# Nanobody variants against a RelE/ParE family toxin

The target was a RelE/ParE family toxin from a type II toxin-antitoxin system of Micrococcaceae. The site combined a helical surface with a neighbouring strand, mixing hydrophobic and charged side chains. All structures and binding outcomes here were computed, not measured.

Target sequence: MSYAVQLAPAAVRQLRKLPPDPRRRIQAAIELLAETPRAPGAKKLTGSSGDWRVRTGDYRIIYEIRDAQLIVLVVAMGHRRDIYQH

Starting nanobody: DVQLVESGGGLVQAGGSLRLSCAASGFGLFLYVNYWGRQAPGKGREWVSGISLVESQTAYASSVKGRFTISRDNAKNTLYLQMNNLKPEDTALYYCAKSENLDLRENPPEEDLYWGQGTQVTVSS

In silico complex, binder last:
Amino acid sequence: MSYAVQLAPAAVRQLRKLPPDPRRRIQAAIELLAETPRAPGAKKLTGSSGDWRVRTGDYRIIYEIRDAQLIVLVVAMGHRRDIYQH
Amino acid sequence: DVQLVESGGGLVQAGGSLRLSCAASGFGLFLYVNYWGRQAPGKGREWVSGISLVESQTAYASSVKGRFTISRDNAKNTLYLQMNNLKPEDTALYYCAKSENLDLRENPPEEDLYWGQGTQVTVSS
């Protein structure tokens, strides 16, 4: 019943560029998504993508939940100023 | 409560095979670069193999390339080292490591690494 976590190529690049402290916080948050993709504090974003968001400090993680495959796909992450830009 | 526990070592004849396992707890292996290293008696620890986060890249020391294969099972949170065509010079205590640096590299700096306790591999002639 646990979900497999995958990272899109953009999310991998973003994770590699993070300073160490926010990176460790984001890594911990992603691990929790494997156990609980719809945890308290997760928000389903409006729009055609059906993406979800969780926060850790000033940082955000954008992800998809694929229930049929039991996959959480992390599509983006970054500082709140950067992640919400269109 | 980060832990790495290696297993699968033992005594094997030259030309034989072993598969080492490294069970991780307290963190997800797939989010880090992971390494295998080894230490022969009376020698320093040397790098053996590495695997990048999300299994996109692997790297090997020249002495084991073509004989050893690193892999990771994310569902089991376990790192593996398949060792084929073993030689007496492969005799060593084998360790797995988590790297804080997310760039896969040869001979990673020790300061980036958290090592397990190791599993002994002994290859007899």

Numbering is sequential along each chain, with no antibody scheme. The target's strand contributed A4, V5 and L7, and its helices contributed V12, L15, R16, R23, R24, Q27, I30, E31 and A34. Every mutation was made on the nanobody and compared with the baseline, the best design so far.

## 1. F30S+D103E

F30 in CDR1 rested against target V5 and L7, while D103 in CDR3 grazed target R16. The pair was predicted to be strongly deleterious. No reliable pose emerged, and this trial alone could not separate the two effects.

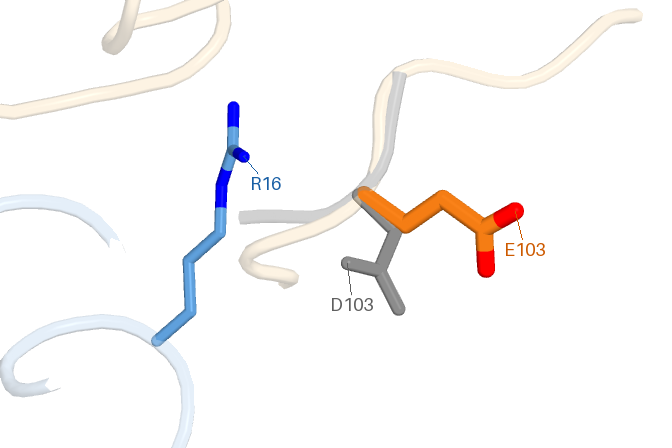
D103E near target R16, overlaid on the earlier pose, with the old side chain gray, the new one orange and target residues blue. The close-ups each come from a single predicted structure, whose polar contacts are dashed; the text counts only contacts that most of the models share.

## 2. D103E

This mutation lengthened the acidic side chain beside target R16 by one methylene. By the model, the variant was less likely to bind. It could not be placed with confidence, and so marginal a contact did not explain the loss.

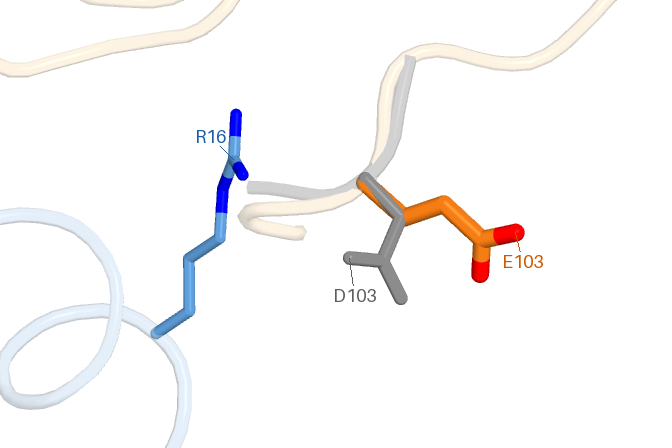
D103E overlaid on the earlier pose, beside target R16.

## 3. F30S

Serine replaced the ring lying on target V5 and L7. The modelled interaction became much weaker, with no dependable pose. In this background, CDR1 probably relied on that hydrophobic contact with the strand.

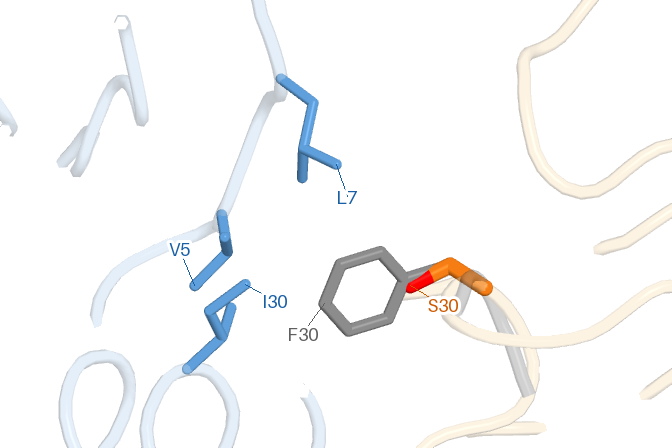
F30S overlaid on the earlier pose, with target V5, L7 and I30.

## 4. G28L+Q57D

G28 in CDR1 made a backbone hydrogen bond to target E31, and Q57 in CDR2 had no persistent contact. Together the mutations were predicted to stabilize the complex greatly, and this became the baseline. L28 kept the hydrogen bond and added packing against target V5 and E31, while D57 found no steady partner. The added packing was the likelier cause, although neither mutation was tested alone.

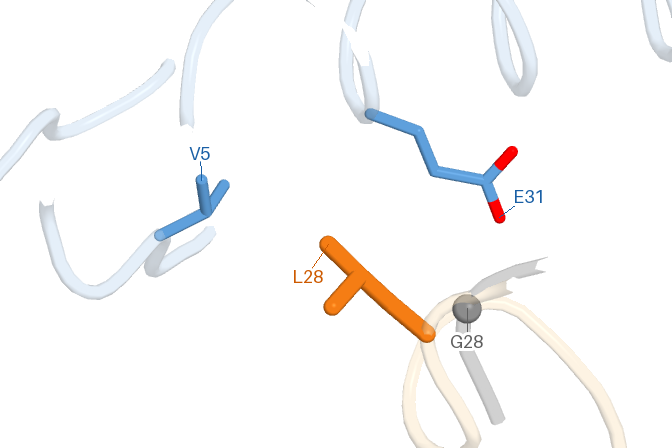
G28L with target V5 and E31.

## 5. L53Y

L53 in CDR2 sat against target V12. With tyrosine there, the nanobody was far less likely to bind, by the model, and its placement was uncertain. A long, rigid ring may have fitted poorly where a branched aliphatic chain had been.

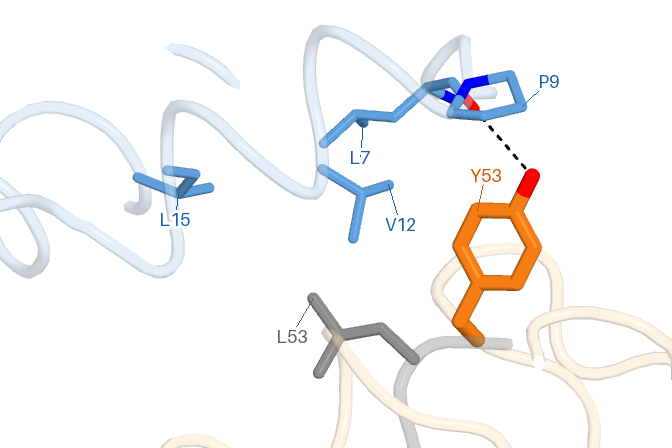
L53Y with target L7, P9, V12 and L15.

## 6. F30Y

Tyrosine added a hydroxyl to the ring covering target V5 and L7. This was predicted to destabilize the complex severely. No trustworthy pose resulted, but the hydroxyl may have crowded the strand or been buried without a partner.

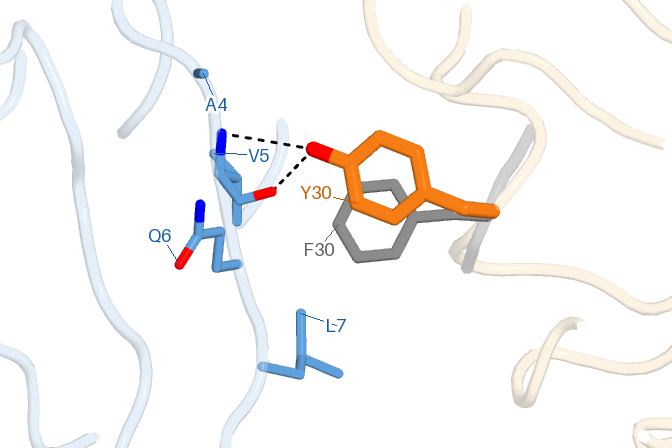
F30Y with target A4, V5, Q6 and L7.

## 7. L53F+D103T

L53 touched target V12, whereas D103 had no lasting contact in this baseline. The modelled interaction weakened sharply. F53 lay against target L15 and R16 instead of V12, and T103 remained unengaged. Elsewhere, binder Y32 gained a hydrogen bond to target E31, and binder L102 lost its packing against target R16. The ring may have shifted the interface, though threonine could also have contributed.

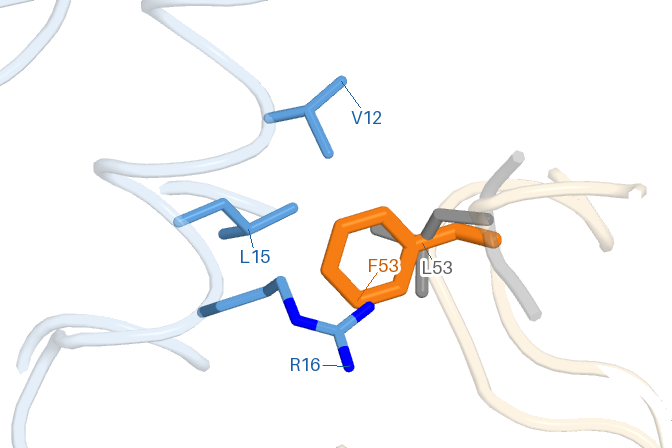
L53F with target V12, L15 and R16.

## 8. L28K+L31Y

L28 contacted target V5 and E31. L31, also in CDR1, nestled among target L7, Q27, I30 and E31, with a backbone hydrogen bond to Q27. The combination was predicted to be highly deleterious and gave no clear binding mode. Either a charge beside V5 or extra bulk in the space around binder L31 could have been responsible.

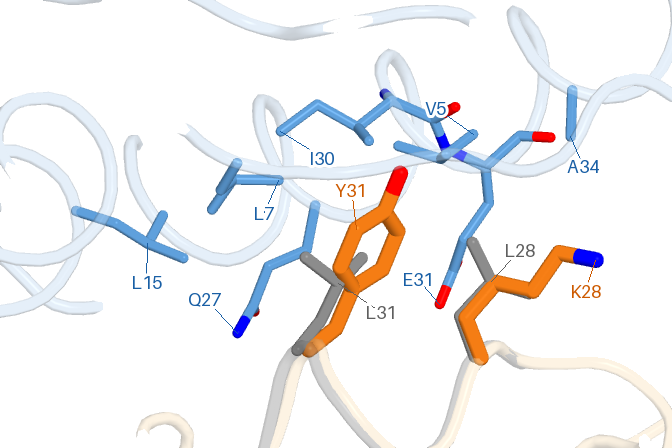
L28K+L31Y overlaid on the earlier pose, with target V5, L7, L15, Q27, I30, E31 and A34.

## 9. L28H

Histidine replaced the leucine lying against target V5 and E31. The model rated binding less likely. H28 kept its E31 contacts and added a hydrogen bond there, but lost V5, and the salt bridge from binder E100 to target R24 disappeared. The new polar contact apparently did not repay those losses.

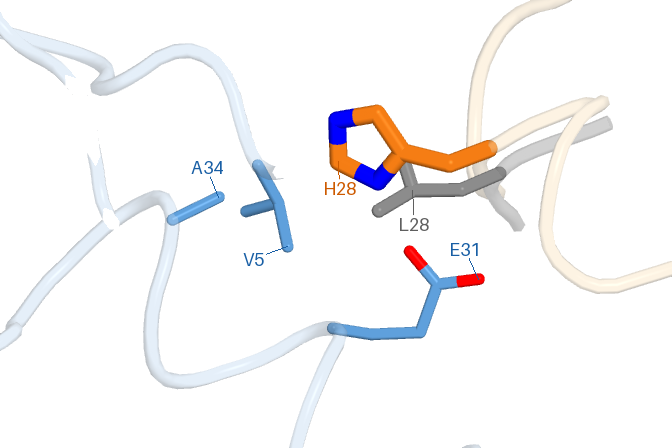
L28H with target V5, E31 and A34.

## 10. L28F

The same leucine, on target V5 and E31, became phenylalanine. The change was predicted to be about neutral, so leucine stayed. F28 preserved the backbone hydrogen bond and packed against target E31 and A34, seemingly trading one hydrophobic contact for another.

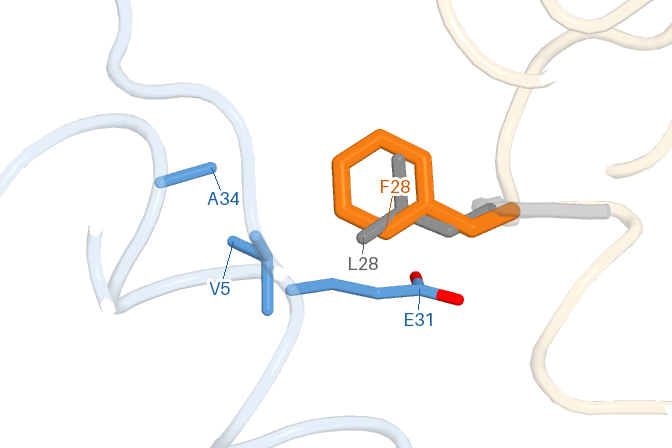
L28F with target V5, E31 and A34.

## 11. L53K

Lysine took the place of the leucine touching target V12. The modelled interaction grew far weaker, leaving no credible pose. A positive charge probably suited neither the nonpolar valine nor nearby target R16.

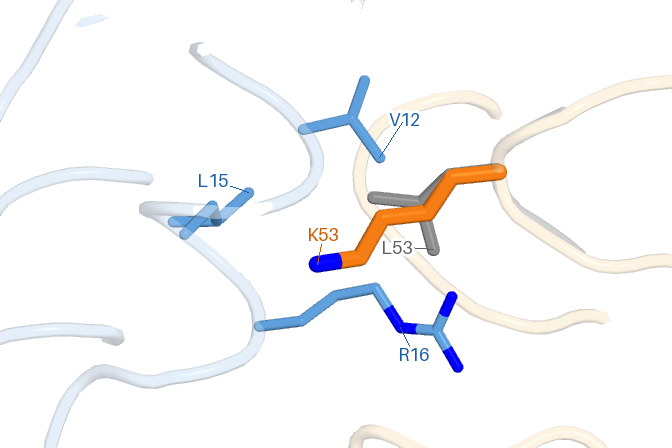
L53K overlaid on the earlier pose, with target V12, L15 and R16.

## 12. Y32D

Y32 in CDR1 leaned on target Q27. Aspartate was predicted to destabilize the complex markedly, and the pose was unresolved. Losing the ring probably removed useful packing, and the carboxylate may have been repelled by target E31.

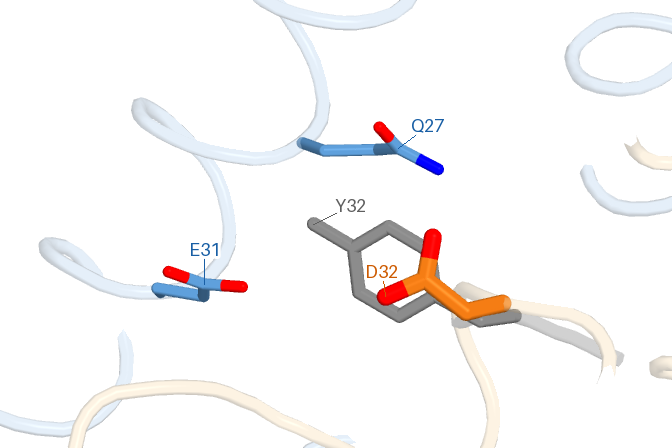
Y32D with target Q27 and E31.

## 13. F27W+L31T

Binder F27 in CDR1 only brushed target E31, while L31 engaged target L7, Q27, I30 and E31. The double mutant was much less likely to bind, by the model, and lacked a reliable pose. A small polar threonine plausibly left the leucine's space underfilled, but the tryptophan's share was unknown.

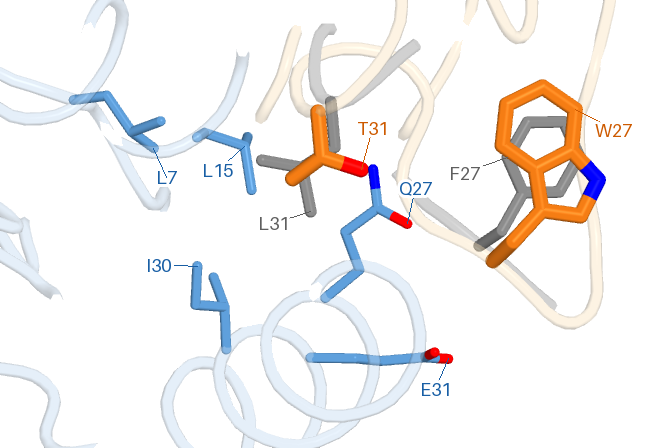
F27W+L31T with target L7, L15, Q27, I30 and E31.

## 14. L102F

L102 in CDR3 lay among target L15, R16 and R23. Phenylalanine was predicted to be very deleterious, and the nanobody could not be positioned confidently. Arginine stems offer nonpolar surface, but the space between these may have been too tight for a ring.

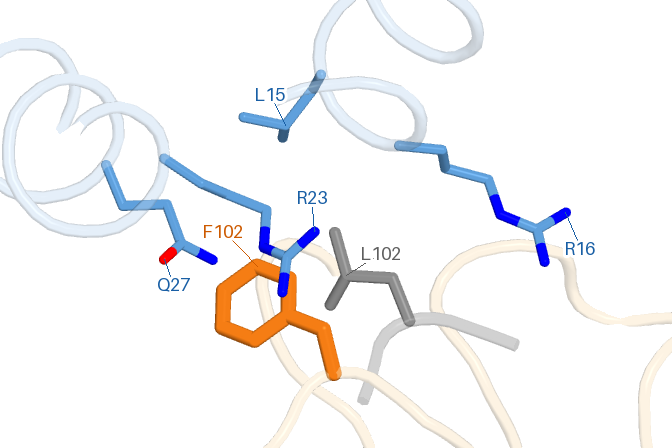
L102F with target L15, R16, R23 and Q27.

## 15. F30S

F30 still rested on target V5 and L7, now in a baseline carrying G28L+Q57D. The modelled interaction got stronger with serine, and the mutation was carried forward. S30 hydrogen-bonded to the backbone of target V5, and binder V54 gained packing against target V12.

The same mutation had been strongly unfavorable in trial 3, so its effect depended on the background. Plausibly L28, by covering V5, made the ring dispensable and let a small polar residue approach the strand's backbone.

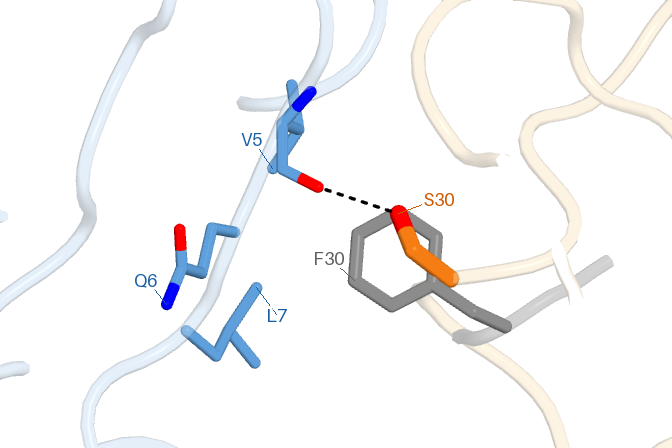
F30S with target V5, Q6 and L7.

## 16. L31Y

Tyrosine alone replaced the leucine surrounded by target L7, Q27, I30 and E31. A large destabilization of the complex was predicted, with no convincing pose. The space was probably too confined for tyrosine, which could also account for trial 8.

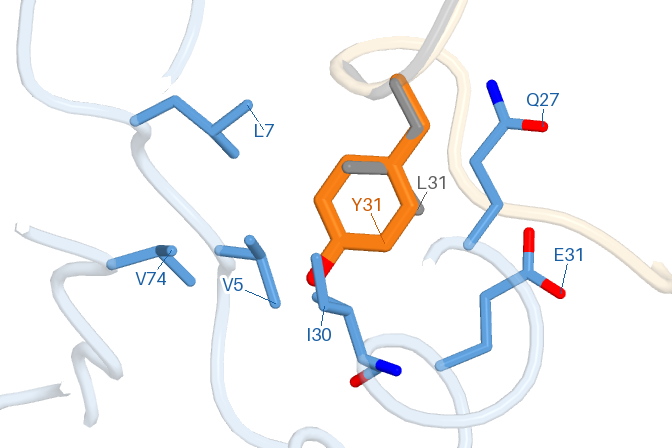
L31Y overlaid on the earlier pose, with target V5, L7, Q27, I30, E31 and V74.

## 17. S52D

S52 in CDR2 made only glancing contact with target R16. Aspartate was predicted to be beneficial and joined the baseline. D52 formed a salt bridge with R16, and this charge pairing was the likely source of the gain.

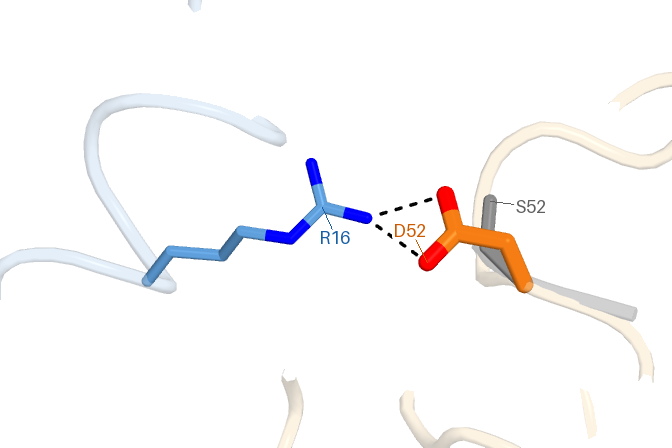
S52D with target R16.

## 18. V54D+L113A

V54 in CDR2 packed against target V12, and L113 in CDR3 had no consistent target contact. Binding became less likely, by the model, and the baseline was retained. Neither new residue engaged the target steadily. Loss of the V12 contact was the simplest explanation, although A113 might have altered the conformation of CDR3.

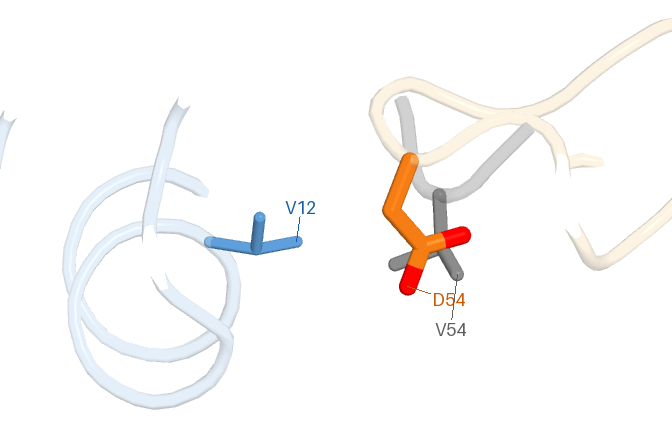
V54D with target V12.

## The best design and what the predictions favored

The best design was that of trial 17, G28L+F30S+S52D+Q57D. By the model, it was far more likely to bind than the starting nanobody, and its predicted interface was confident.

Final sequence: DVQLVESGGGLVQAGGSLRLSCAASGFLLSLYVNYWGRQAPGKGREWVSGIDLVESDTAYASSVKGRFTISRDNAKNTLYLQMNNLKPEDTALYYCAKSENLDLRENPPEEDLYWGQGTQVTVSS

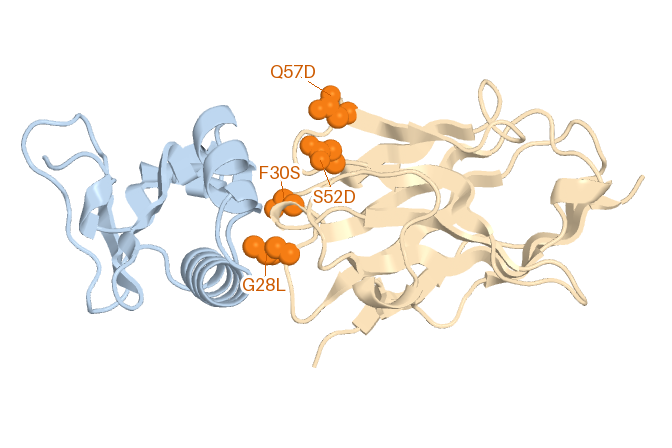
The final complex, with the target pale blue, the nanobody pale orange and side chains that differ from the start as orange spheres.

The predictions favored leucines at three binder positions: L31 among target L7, Q27, I30 and E31, L53 on target V12, and L102 against target L15, R16 and R23. Position 28 did best with a sizeable hydrophobic residue, either leucine or phenylalanine. Binder Y32 on target Q27 and binder V54 on target V12 extended the packing.

Among polar contacts, the model favored aspartate at binder position 52 opposite target R16, and binder E100 kept a backbone hydrogen bond to target R23. Serine was preferred at binder position 30, bonded to the target's V5 backbone, but only with G28L+Q57D present. Without that pair, phenylalanine fared much better.

The predictions argued against aromatic replacements at binder positions 31, 53 and 102, tyrosine at 30, histidine at 28 and glutamate at 103. They also disfavored charged residues at the packing positions 32 and 53, and probably at 54.